# Side-chain replacements in a nanobody against a RelE/ParE toxin

How can a nanobody grip a surface where hydrocarbon and charge lie side by side? The target, a type II toxin-antitoxin system RelE/ParE family toxin from Sphingosinicellaceae, offers a largely helical site that mixes aliphatic and aromatic side chains with aspartates and an arginine.

Target sequence: MPRLRLTAATRRDLDAIYDHGFVTFGQATADRYAAMLVATAQSLLAFPLMGPEVPGRNPPLRRFSAESHVIYYRPDADGILVTRVLHARMATRGRV

Starting nanobody: EVQLVESGGGLVQAGGSLRLSCVASGIKLGPGRMAWYRQPPGNERDWVATIFYGITDYADSVKGRFTVSRDNAKNTLYLQMNSLEPEDTATYYCWDRRYQIWGQGTLVTVSS

Predicted complex (target, then binder):
């Protein structure tokens, strides 16, 4: 069975996104946004190659936009490994 | 004010099962990160399990025996503990990341 796996860095990214959303917009908005991010990541299991490759990365890294954030991930034999979830403006600044 | 109250602890024989509850008040639970920790007598507080929007993670020592779950309708976090061992004896605490708060704990004693 393909599986969605998260790195420690991704878990921290999701916590920070949730905390910011909670403080800025309240619990209901933060909950819905977190649900959207997780659901988007889960849908990539069905189409692991849908996100374009990030140029110049070895091993290959893919990305997929989810509203204001970009999900960075690597497909593998077990499903996908999500390596980072970064705000779109930060993603263009530093690359992952 | 936000409070977490654990319950369900007690004395149980090795090999037995318990279900701990952590009832939240002052907030509604949601997909936010919550966790269970335990503090064995005379020792530091150790991480046991985490839940974030249905994604669960466990310490190696409890993996396969313990299950964390959350019922948002009942505003309660659960820890199902099966195949208990004497080494599981501890005060168990729930923790909420958003408010960085702890419950007061519930004591679990596993006798051989």
């Amino acid at each position: 069975m393909p599986r969605l796996r998260l790195t420690a860095a991704t878990r921290r990214d999701l916590d920070a996104i949730y905390d910011h959303g909670f403080v800025t917009f309240g619990q209901a908005t933060a909950d819905r946004y977190a649900a959207m991010l997780v659901a988007t990541a889960q849908s990539l299991l069905a189409f692991p190659l849908m996100g374009p490759e990030v140029p110049g990365r070895n091993p290959p890294l893919r990305r997929f936009s989810a509203e204001s954030h970009v999900i960075y991930y690597r497909p593998d034999a077990d499903g996908i490994l999500v390596t980072r979830v970064l705000h779109a403006r930060m993603a263009t600044r530093g690359r992952v | 004010e936000v409070q977490l109250v654990e319950s369900g602890g007690g004395l149980v024989q090795a090999g037995g099962s318990l279900r701990l509850s952590c009832v939240a008040s002052g907030i509604k639970l949601g997909p936010g990160r919550m966790a269970w920790y335990r503090q064995p007598p005379g020792n530091e507080r150790d991480w046991v399990a985490t839940i974030f929007y249905g994604i669960t993670d466990y310490a190696d020592s409890v993996k396969g025996r313990f299950t964390v779950s959350r019922d948002n309708a009942k505003n309660t976090l659960y820890l199902q503990m099966n195949s208990l061992e004497p080494e599981d004896t501890a005060t168990y605490y729930c923790w909420d990341r958003r408010y960085q708060i702890w419950g007061q704990g519930t004591l679990v004693t596993v006798s051989s």

Numbering is sequential along each chain. All structures and effects here come from computation, and real binding may differ. Each mutant is compared with the reference, the best design so far, and every replacement is in the binder.

## I55L

If the binder is given I55L, it is predicted to bind the target far better. In CDR2, I55 packs against target L6, whereas leucine reaches both L4 and L6. Branching farther from the backbone probably fits these strand residues better. This mutant becomes the reference.

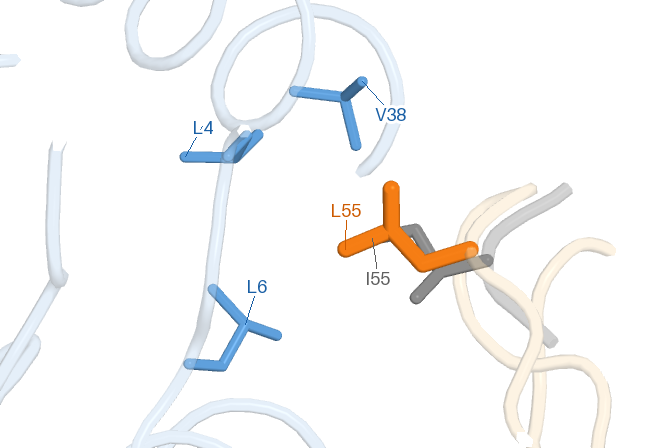
I55L beside target L4, L6 and V38, with the old side chain gray, the new one orange and target residues blue. These views use one predicted model apiece and draw its polar contacts as dashes; some don't hold up in repeat predictions, and the text doesn't count them.

## R98G

When you put R98G into the binder, predicted affinity falls. R98 in CDR3 rests against target F22, while glycine only grazes Y18 and F22. Binder Y99 picks up F22 and a hydrogen bond to target Q27, apparently without making up for the lost side chain.

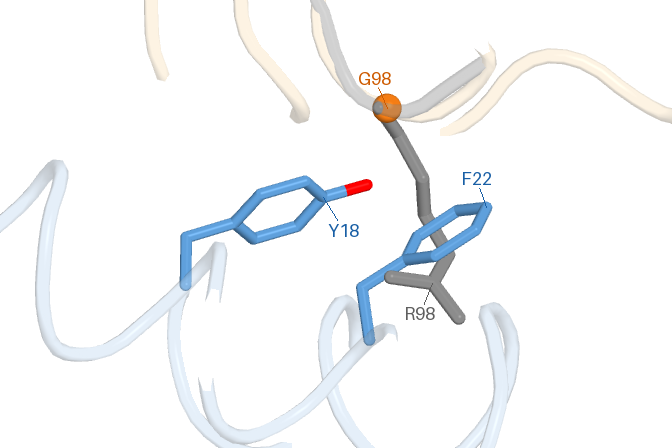
R98G near target Y18 and F22, with the old binder superposed on the new pose.

## L55S

Modelled binding, given L55S, drops sharply. The mutant has no reliable placement on the target. Small, polar serine is presumably a poor substitute for leucine against target L4 and L6.

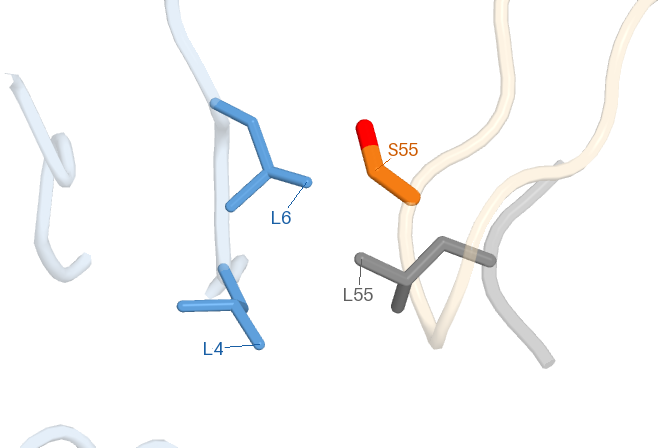
L55S with target L4 and L6.

## G30D

With G30D, the binder is expected to bind far worse. G30 in CDR1 only brushes target Q27 and D31, and the mutant cannot be placed with confidence. Repulsion from target D31 is possible, as is a need for glycine's small size or flexibility.

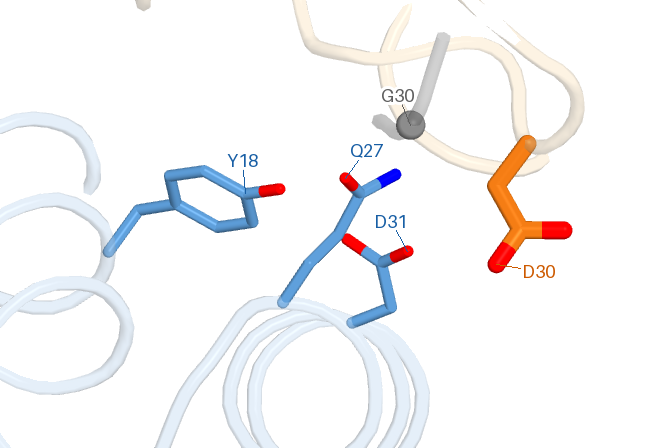
G30D with target Y18, Q27 and D31.

## R98W

When R98W goes in, predicted affinity falls steeply. Tryptophan keeps the contact with target F22 and adds D19 and V23, so lost packing does not explain the result. Like glycine, it lacks a positive charge, which may matter near target D19.

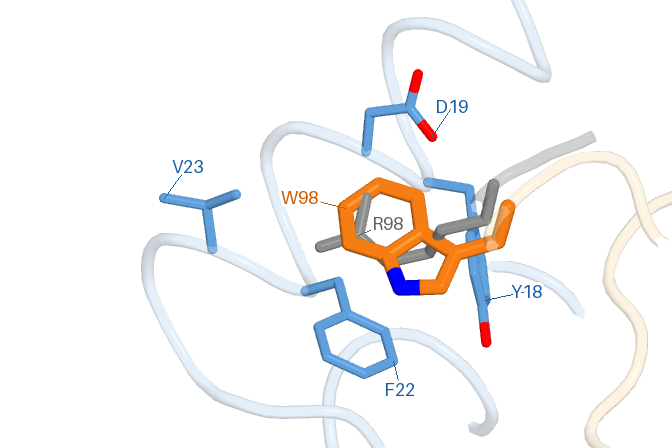
R98W with target Y18, D19, F22 and V23.

## R97H

Computed binding, given R97H, drops a long way. R97 in CDR3 forms salt bridges with target D15 and D19, and the mutant's pose is uncertain. Histidine, shorter and mostly neutral, probably cannot serve both carboxylates.

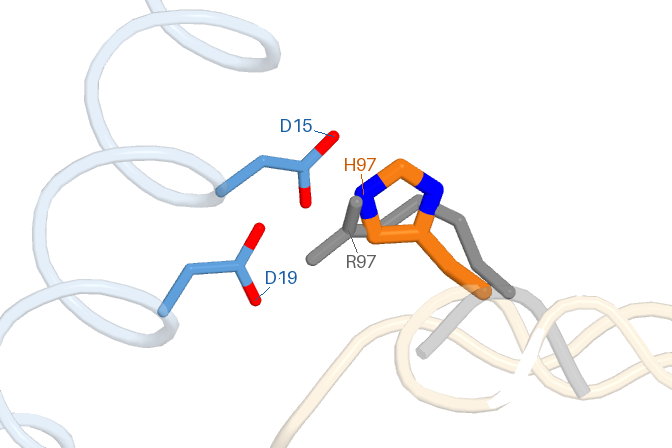
R97H with target D15 and D19.

## L29I

If the binder carries L29I, it is predicted to bind about as well as before. Either isomer at this CDR1 position makes only glancing contact with target Q27. The reference keeps leucine.

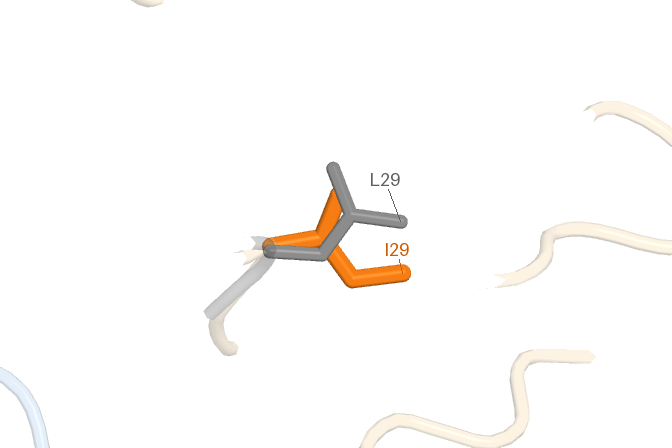
L29I, with no target residue close enough to be drawn.

## G30Y

When you introduce G30Y, predicted affinity falls greatly. Glycine's light touch on target Q27 and D31 gives way to an unreliable pose. Since neutral tyrosine fares like aspartate, crowding or backbone shape is a likelier shared cause than charge.

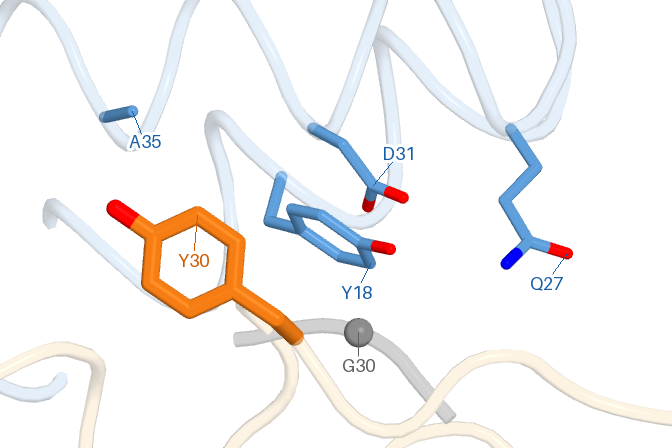
G30Y with target Y18, Q27, D31 and A35.

## L55V

Expected binding, given L55V, drops markedly. Valine holds target L6 but loses L4, echoing the starting isoleucine. Hydrophobic character alone seems insufficient without leucine's reach.

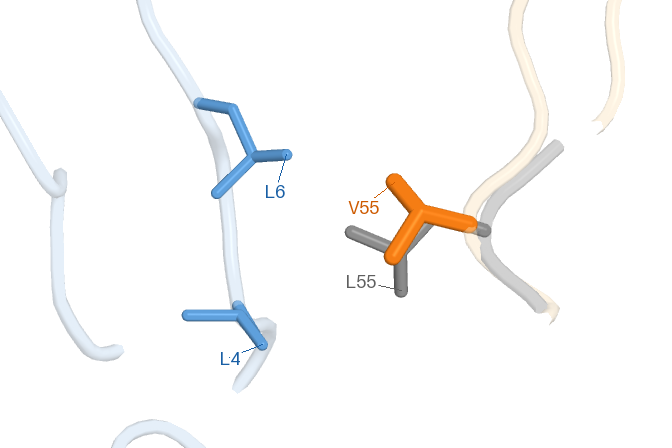
L55V with target L4 and L6.

## L55R

Given L55R, the binder is predicted to bind much worse. No trustworthy pose emerges. Arginine has length, but would bring charge to the nonpolar target L4 and L6, with the positive target R11 nearby.

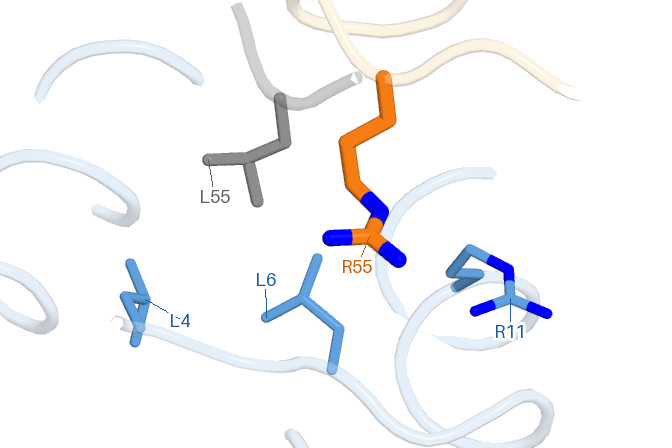
L55R with target L4, L6 and R11.

## P31D

When you make P31D, predicted affinity falls. P31 in CDR1 lies against target Y18 and D31. Aspartate gains a backbone hydrogen bond to target D31, but loses Y18 and sets two negative charges together. Binder L55 also loses target L6. These costs appear to outweigh new packing by binder F52 and R98 on target Y18, and by binder Y99 on F22.

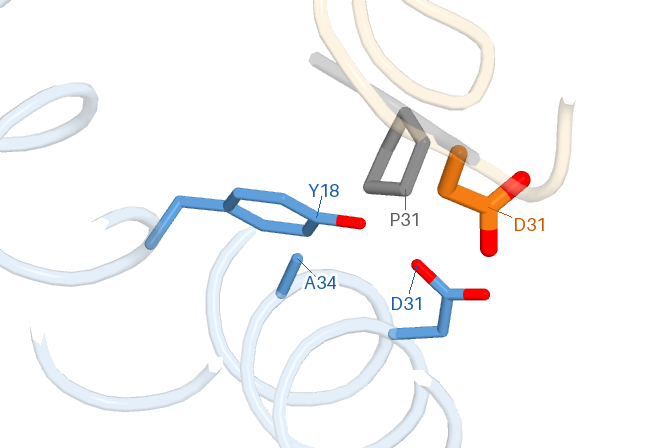
P31D with target Y18, D31 and A34.

## R33K

Modelled binding, given R33K, drops heavily. R33 in CDR1 forms a salt bridge with target D15 and hydrogen-bonds to the backbone of target R11, despite their like charges. The lysine mutant finds no convincing pose. Charge is preserved, so arginine's reach and branched hydrogen-bonding group probably matter.

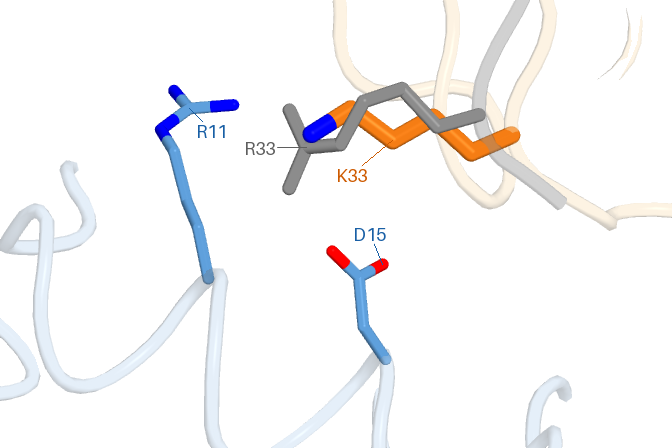
R33K with target R11 and D15.

## L29V

If given L29V, the binder is expected to bind worse. Valine skims target Q27 as leucine does, while binder R98 gains target Y18 and binder Y99 gains F22. These contacts do not explain the decline. Since isoleucine is tolerated, the loop may need the larger side chain for support.

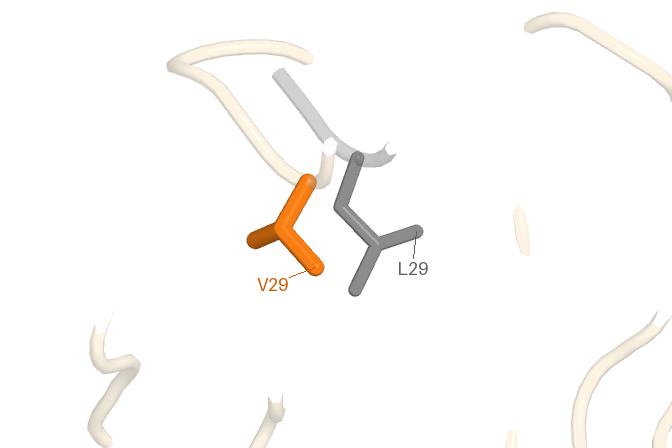
L29V, with no target residue near enough to show.

## Y53K

When Y53K enters the binder, predicted affinity falls sharply. Y53 in CDR2 covers target L14, A34 and V38, and the mutant has no dependable pose. A slender, charged lysine is probably ill suited to replace a broad ring on this nonpolar patch.

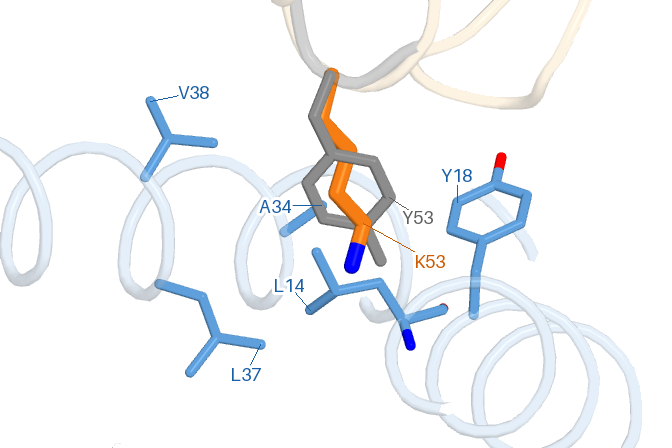
Y53K superposed on the earlier design's pose, with target L14, Y18, A34, L37 and V38.

## F52A

Computed binding, given F52A, rises greatly. F52 in CDR2 packs on target L14 and D15, whereas alanine keeps no lasting target contact. Neighbouring binder Y53 gives up target V38 but now packs against D15 and hydrogen-bonds to it. Removing the phenyl ring plausibly lets tyrosine supply a polar partner for that carboxylate. This mutant, I55L/F52A, becomes the reference.

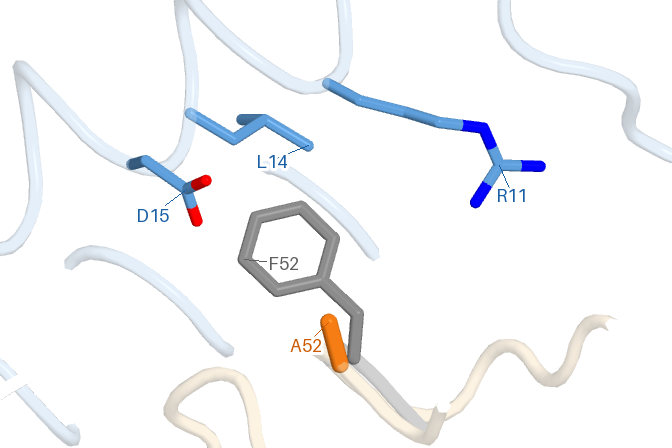
F52A with target R11, L14 and D15.

## P31I

If the binder is given P31I, it is predicted to bind better. Proline contacts target Y18 and D31. Isoleucine leaves Y18, packs on D31, A34 and A35, and makes a backbone hydrogen bond to D31. Binder L55 gains target V38, while binder D57 loses its salt bridge with target R11. P31D makes that hydrogen bond too, so the benefit probably depends on the uncharged, hydrophobic side chain. This mutant becomes the reference.

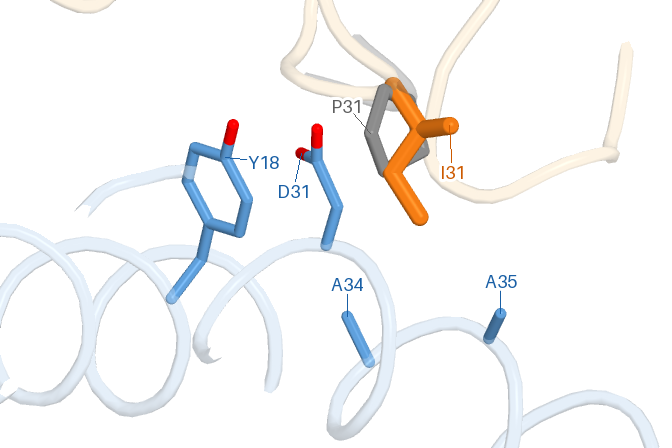
P31I with target Y18, D31, A34 and A35.

## What the target wants from a binder

The best design is P31I/F52A/I55L. It has a confidently modelled interface and is predicted to bind far better than the start.

Final nanobody: EVQLVESGGGLVQAGGSLRLSCVASGIKLGIGRMAWYRQPPGNERDWVATIAYGLTDYADSVKGRFTVSRDNAKNTLYLQMNSLEPEDTATYYCWDRRYQIWGQGTLVTVSS

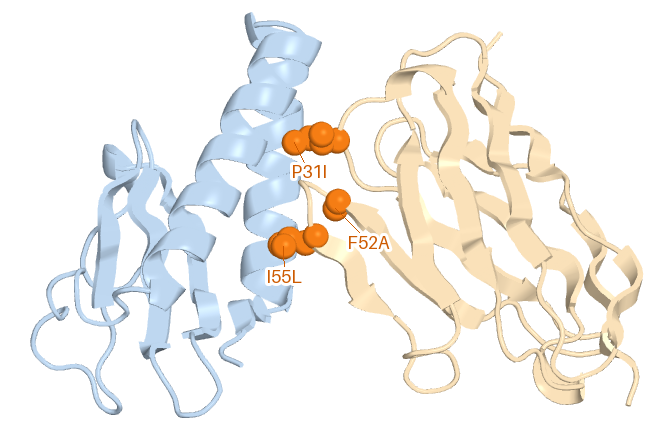
The final complex, with the target pale blue, the binder pale orange and side chains that differ from the start as orange spheres.

On the nonpolar surface, the predictions favor binder L55 against target L4, L6 and V38, and binder I31 against target A34 and A35. They favor binder Y53 across target L14, Y18 and A34, with a small residue at 52 that seems to let it hydrogen-bond to D15.

At the acidic patch they favor arginines: binder R33 for target D15 and the R11 backbone, R97 for D15 and D19, and R98, which in the final design bridges to D19 and packs on F22. Binder K28, untested here, adds a backbone hydrogen bond to target Q27.

The predictions also favor keeping glycine at binder position 30 and leucine or isoleucine at 29. They disfavor short, beta-branched or charged side chains at 55, aspartate at 31, and lysine at 33 or 53. Extra contact alone is a poor guide, since predicted binding falls with added bulk at 98 and rises when the ring at 52 is removed.